Mutating a nanobody against an HTH cro/C1-type domain-containing protein

The target is an HTH cro/C1-type domain-containing protein, with this sequence: MELKQAFGAALKQLRSERKLSQEDFSDVSSRTYLSTLERGLKSPTIEKVDELASVLDVHPLTLLVGCYLLQDNPISLDELVSRIRTELPSEMK

Our starting nanobody, numbered sequentially along its chain, is: EVQLVESGGGVVQPGGSLRLSCVASRIDYNIDLMAWYRQTPGNQRDWLATILSGGYAYYADSVKGRFTVSRDNAKNTVYLQMNSLRPEDTALYYCRDIYYGYWGQGTLVTVSS

In silico complex, binder last:
Amino acid sequence: MELKQAFGAALKQLRSERKLSQEDFSDVSSRTYLSTLERGLKSPTIEKVDELASVLDVHPLTLLVGCYLLQDNPISLDELVSRIRTELPSEMK
Amino acid sequence: EVQLVESGGGVVQPGGSLRLSCVASRIDYNIDLMAWYRQTPGNQRDWLATILSGGYAYYADSVKGRFTVSRDNAKNTVYLQMNSLRPEDTALYYCRDIYYGYWGQGTLVTVSS
Repeated sequence: MELKQAFGAALKQLRSERKLSQEDFSDVSSRTYLSTLERGLKSPTIEKVDELASVLDVHPLTLLVGCYLLQDNPISLDELVSRIRTELPSEMK
Repeated sequence: EVQLVESGGGVVQPGGSLRLSCVASRIDYNIDLMAWYRQTPGNQRDWLATILSGGYAYYADSVKGRFTVSRDNAKNTVYLQMNSLRPEDTALYYCRDIYYGYWGQGTLVTVSS
């Protein structure tokens, strides 16, 4: 699926696993905007990703990793983690 | 190692229907996020549909309204119901486990008069 759909799918999967409703996000998002994200119709800002992840009780990167695992260009979790380890500058490791 | 096994492929006339199955072969492995892809010779695999653990599904525009993905977690199986088939749907169909990145061997669907 395309990137916006993949983000929406990752968000919906994590919300459902945590047994959260769309109303549980009311402090950080309207129900309408959250539904629009889960349908893959909008891209969130970095700040919005951080806020959504806080409600989910996950690191923002967990949400983004889920997004890229669901994307059309298939990559496994182990491959993605290995790539990140390789690409990060030595100063950040 | 998990094996994903697709079945239900075959030859069908345009306008026909087929139901594909994808079963995971290990008893200690449960399907989670699952997807269907297809591939024609000389091309990359095209994404068709993804089904979440709870049964909600996303579709590529090319198959939306014609194809339906479903799951039976008790049988560790994902299905692809294909309706209104067209010659362009002729391909090798694969299922994929999203989290672990496993692929099946594929099942051939041929749509011809």

Every structure and every change in binding here is a computer's prediction rather than an experimental observation.

We begin with D32Y, in CDR1, which ranks better than the starting design. The aspartate sits near E17 on a target helix, putting two negative charges close together. Tyrosine instead rests against the target's Q13 and E17 and forms a hydrogen bond with E17, so a likely repulsion gives way to an attraction. This candidate becomes the parent, the design on which we build.

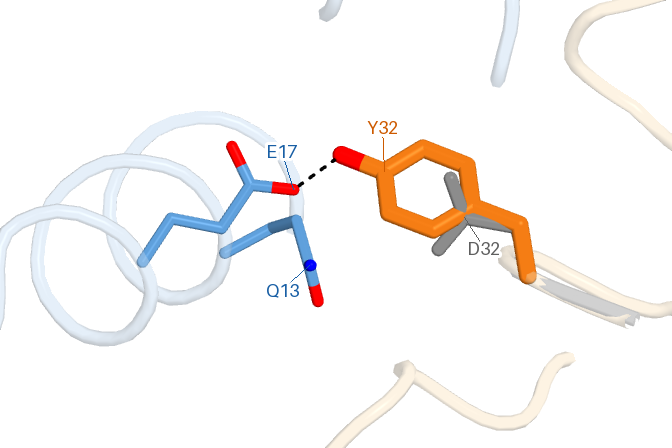
D32Y beside target Q13 and E17, with the old side chain in gray, the new one in orange and the target's residues in blue. Only one of the repeated predictions is pictured each time, with dashes for its possible hydrogen bonds; some don't hold up in repeat predictions, and the text doesn't count them.

I98K and Y100R come together in CDR3, and the result is expected to be a much weaker binder. In the parent, I98 lies against the target's leucines L69 and L70, while Y100 only grazes target S76. The candidate has no reliable modelled placement on the target. Putting a charge against two leucines is a plausible cause, though this pair cannot separate the mutations. We keep neither.

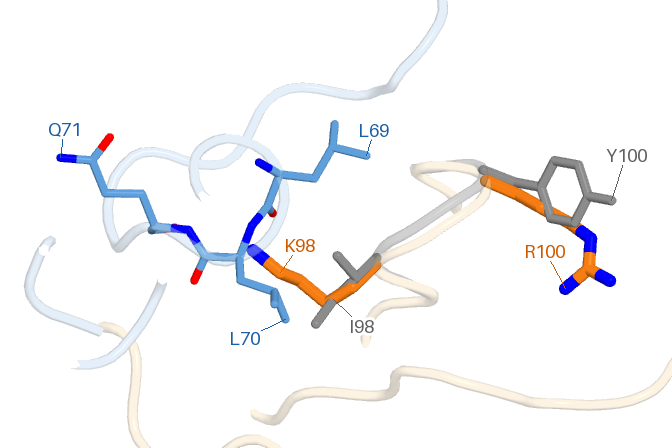
I98K and Y100R overlaid on the parent's pose, with target L69, L70 and Q71.

Now Y100R is paired with its CDR3 neighbor Y99V, and the combination is predicted to be helpful. Y99 had leaned on target L77, but neither new residue holds a consistent contact, and the binder's I98 loses touch with target L69. The contacts do not explain the gain, and we cannot credit either mutation alone. Since R100 is tolerated here, suspicion for the previous result falls on K98. Both mutations enter the parent.

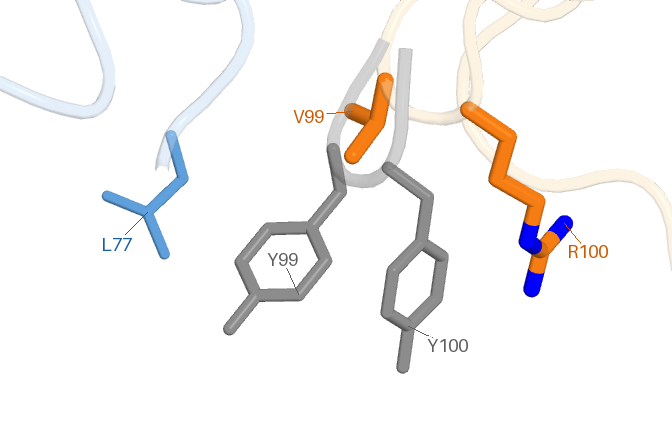
Y99V and Y100R, shown with target L77.

Back in CDR1, Y32H ranks worse. Tyrosine's packing on target Q13 and E17 and its hydrogen bond to E17 disappear, and histidine makes no lasting contact in their place. It is also aromatic and able to hydrogen-bond, but it may be too short. Y32 stays.

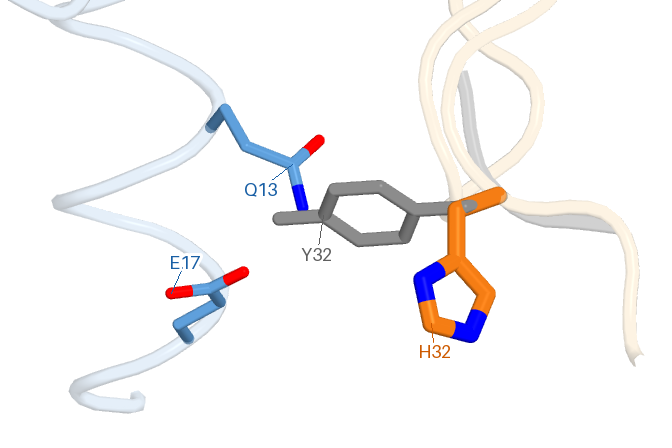
Y32H near target Q13 and E17.

L33V in CDR1, together with Y56T in CDR2, gives what is expected to be a weaker binder. Valine still touches target Q13 and L70, as leucine did. Threonine keeps tyrosine's contact with target K12 and adds a hydrogen bond to it, while the binder's Y58 loses one to the backbone of target A9. Two smaller side chains may fill the interface less well, but we cannot apportion the loss. The parent is unchanged.

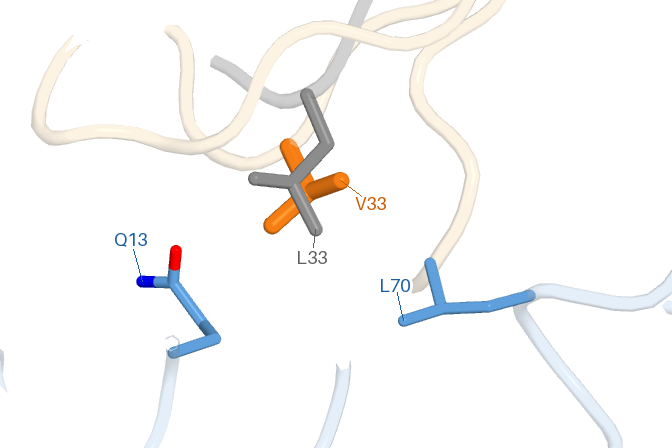
L33V, shown with target Q13 and L70.

T50Y, in CDR2, is predicted to be very harmful. The small threonine sits against M1, the target's first residue, and with tyrosine there the nanobody finds no dependable position. Presumably the ring needs more room than this spot offers. We keep T50.

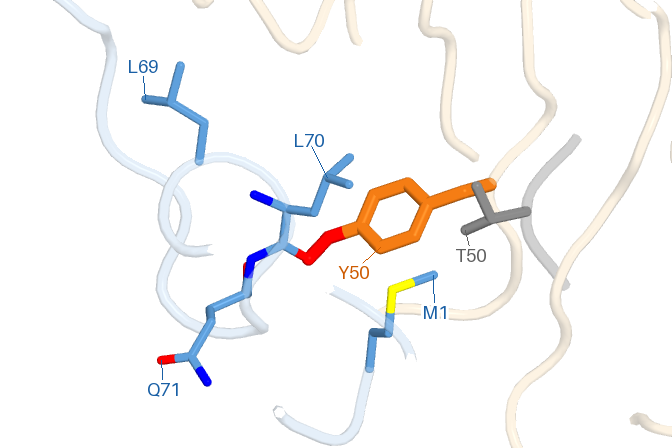
T50Y among target M1, L69, L70 and Q71.

Y56D, also in CDR2, ranks better. Tyrosine simply lay against target K12, whereas aspartate both touches it and forms a salt bridge, a pairing of opposite charges that probably drives the gain. Other contacts rearrange too. The binder's Y37, L52 and I98 pick up target P74, L70 and L69, respectively. Meanwhile its L52 leaves K12, and its Y58 gives up hydrogen bonds to the target backbone at A9 and E38. D56 is carried forward.

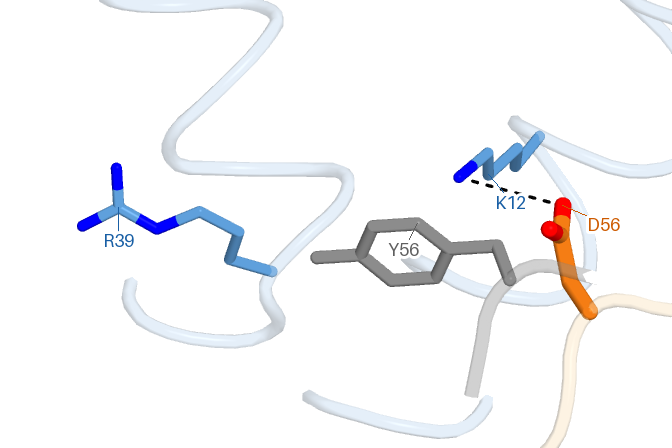
Y56D with target K12 and R39.

Combining Y58V in CDR2 with R96K in CDR3 is predicted to be harmful. Y58 spans target M1, Q5 and A9, but valine reaches only M1. R96 rests on target P74, whereas lysine just brushes N73, P74 and I75. The binder's framework residues Y37 and W103 lose P74 as well. Packing thins in two places, and either could account for the drop, so both mutations are set aside.

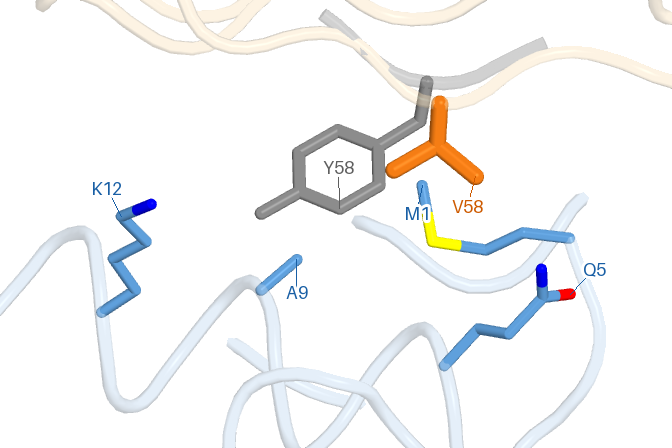
Y58V facing target M1, Q5, A9 and K12.

With S53R and D56Y, both in CDR2, the nanobody ranks far worse. S53 makes two hydrogen bonds to target Q13, and arginine keeps only the one from its backbone. Restoring tyrosine at 56 removes the salt bridge to target K12. The nanobody shifts, and the surrounding contacts that changed with Y56D change back. Undoing that mutation probably costs something, but we cannot isolate the arginine's share. The parent stands.

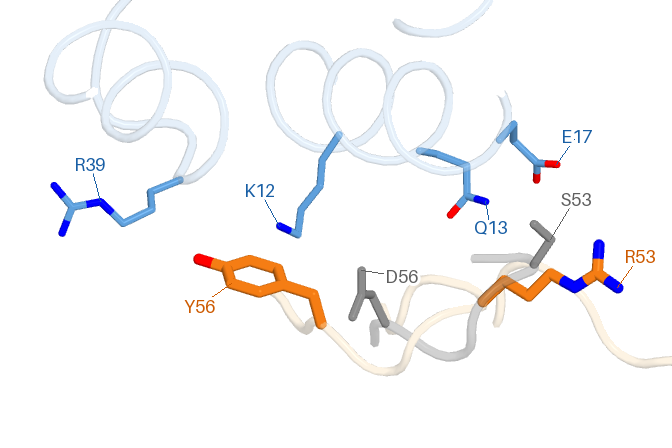
S53R and D56Y with target K12, Q13, E17 and R39.

For Y32K, the prediction is a weaker binder. You might think lysine would pair with target E17, but it forms no stable contact to replace tyrosine's packing and hydrogen bond there. The binder's L33 and S53 also let go of target Q13. An opposite charge is apparently not enough, and we retain tyrosine.

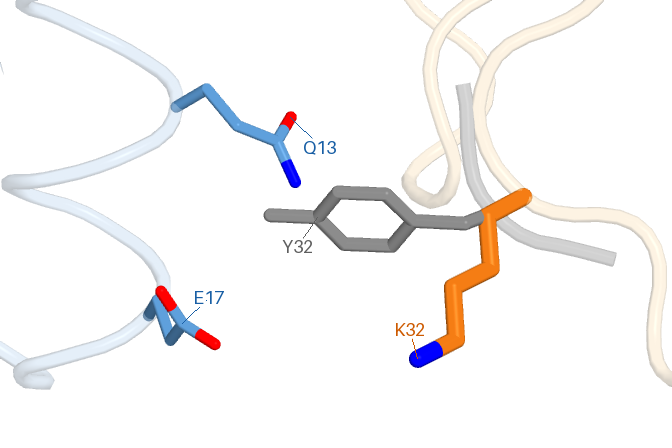
Y32K alongside target Q13 and E17.

S53Y, on its own, is predicted to do considerable harm. Both of serine's hydrogen bonds to target Q13 vanish, and tyrosine settles on nothing. The damage reaches CDR1, where Y32 loses target E17 and L33 loses Q13. This suggests that a small polar residue lets both loops sit close to the helix. S53 remains.

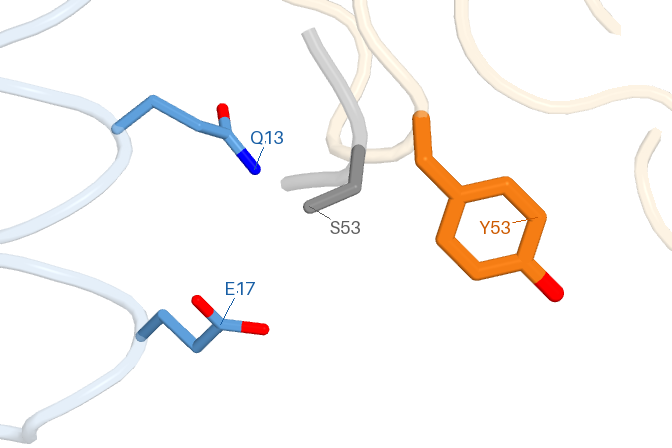
The S53Y mutation next to target Q13 and E17.

In CDR3, V99L ranks worse. In the current parent, V99 does engage target L77, through packing and a hydrogen bond between the two backbones. Leucine preserves the bond but loses the packing. Valine's compact, branched shape may fit better here, and we stay with it.

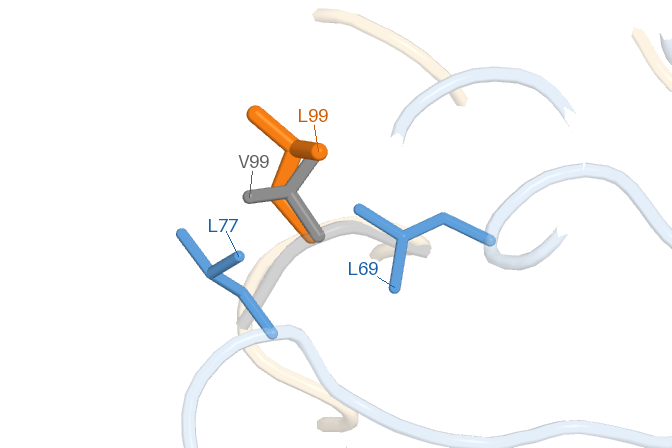
V99L with target L69 and L77.

Y32E is expected to make a weaker binder. Glutamate loses tyrosine's hydrogen bond and packing with target E17 and holds no contact of its own, while the binder's L33 and S53 come away from target Q13. Bringing a negative charge back near E17 probably adds to the cost of losing the ring. We leave it out.

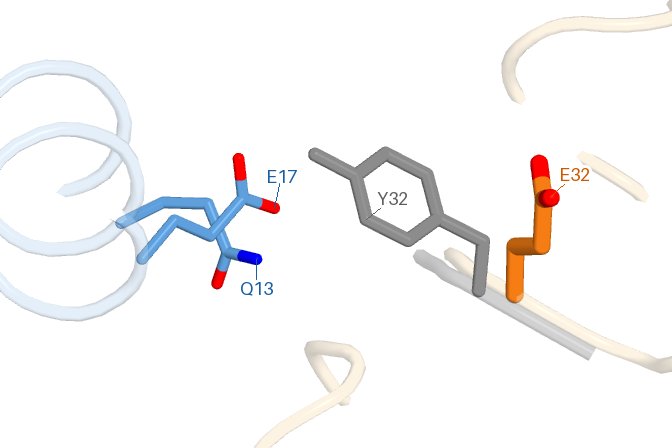
Y32E in the vicinity of target Q13 and E17.

Y32L is predicted to be harmful. Leucine keeps neither of tyrosine's interactions with target E17. The binder's L33 loses its contact with target Q13, and its S53 loses the backbone hydrogen bond to that residue. Hydrophobic bulk alone does not seem to replace a long ring tipped with a hydroxyl, so the parent keeps Y32.

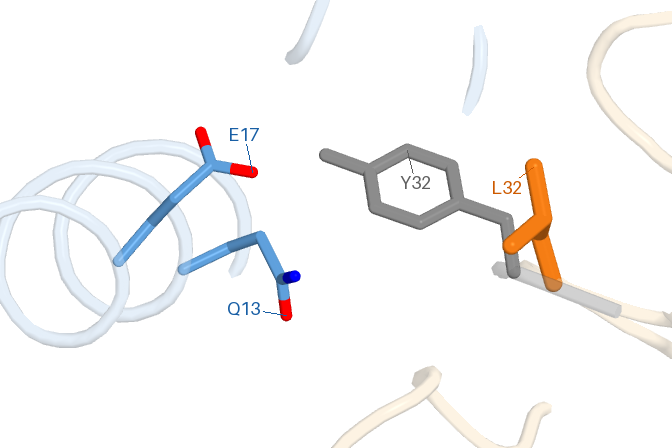
Y32L, drawn with target Q13 and E17.

I98W, in CDR3, ranks much worse. Isoleucine sits on target L69, while tryptophan reaches M1, L70 and Q71 instead and hydrogen-bonds to the L70 backbone. That sounds like a richer interface, but the nanobody moves. Its L52 trades target L70 for K12, its Y58 trades Q5 for a hydrogen bond to the E38 backbone, and its Y37 loses P74. The large ring seems to win its contacts at the expense of the overall fit, and is not kept.

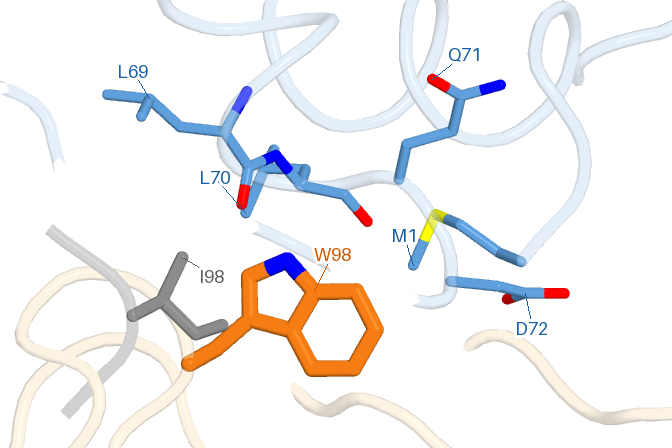
I98W amid target M1, L69, L70, Q71 and D72.

L52R in CDR2, with R96H in CDR3, is expected to yield a far weaker binder. The parent's L52 lies against target Q13 and L70, and its R96 against P74. With both replaced, no convincing complex emerges. A long, charged arginine may be a poor match for the leucine's site, but the histidine could also be responsible. Neither is adopted.

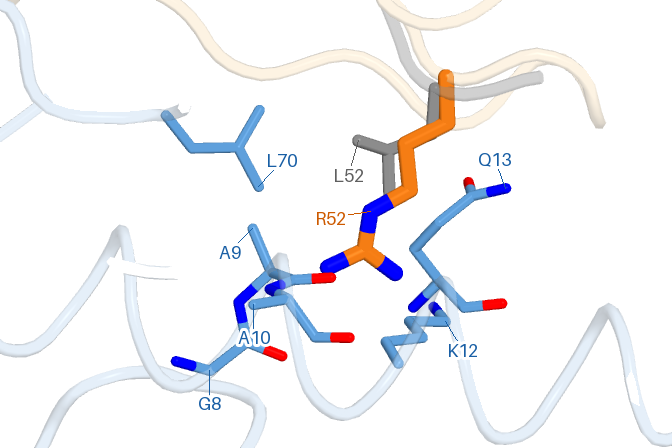
L52R superimposed on the parent's pose, with target G8, A9, A10, K12, Q13 and L70.

I98G is predicted to be strongly harmful. Without a side chain, position 98 no longer presses on target L69 and merely skims L69, I75 and S76. Packing of the binder's Y32 on target E17 and its L52 on L70 also goes, along with the backbone hydrogen bond from its S53 to Q13. Isoleucine may therefore brace the wider interface, and it stays.

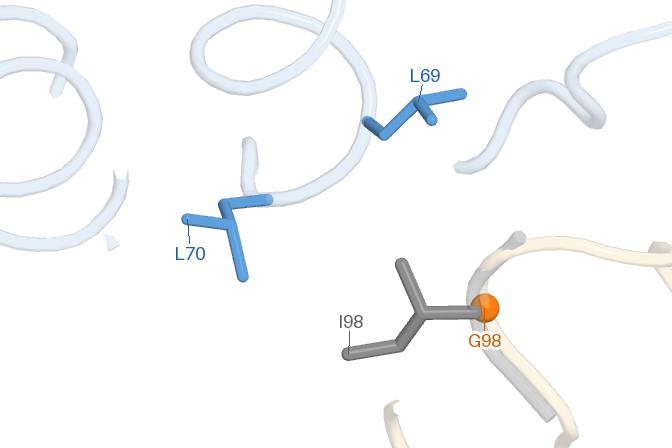
I98G opposite target L69 and L70.

The best design overall is the candidate that introduced Y56D, carrying D32Y, Y56D, Y99V and Y100R. It ranks far better than the start, and its interface is predicted with confidence.

Its sequence is: EVQLVESGGGVVQPGGSLRLSCVASRIDYNIYLMAWYRQTPGNQRDWLATILSGGDAYYADSVKGRFTVSRDNAKNTVYLQMNSLRPEDTALYYCRDIVRGYWGQGTLVTVSS

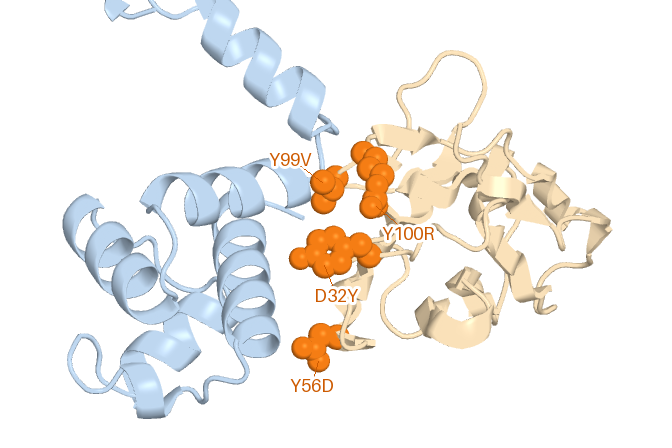
The final complex, with the target in pale blue, the nanobody in pale orange and the side chains that differ from the start as orange spheres.

So what does this target want? Along its helix bearing K12, Q13 and E17, the predictions favor specific polar partners from the binder: aspartate at 56 to pair with K12, a small serine at 53 to hydrogen-bond with Q13, and tyrosine at 32 to rest on E17 and bond to it.

Against the target's L69, L70 and L77, they favor aliphatic side chains of modest size: I98 and V99, with L33 and L52 alongside. The binder's W47, T50 and Y58 cover target M1, and its Y37, R96 and W103 meet P74. Support for L33, L52, Y58 and R96 comes only from paired mutations, the framework residues were never varied, and R100 has no clear interface role.

The predictions argue against bulky side chains at binder positions 50 and 53, against acidic residues or any other tested substitute for tyrosine at 32, and against tryptophan, glycine and probably a charge at 98. They favor side chains that fit while leaving their neighbors' contacts in place.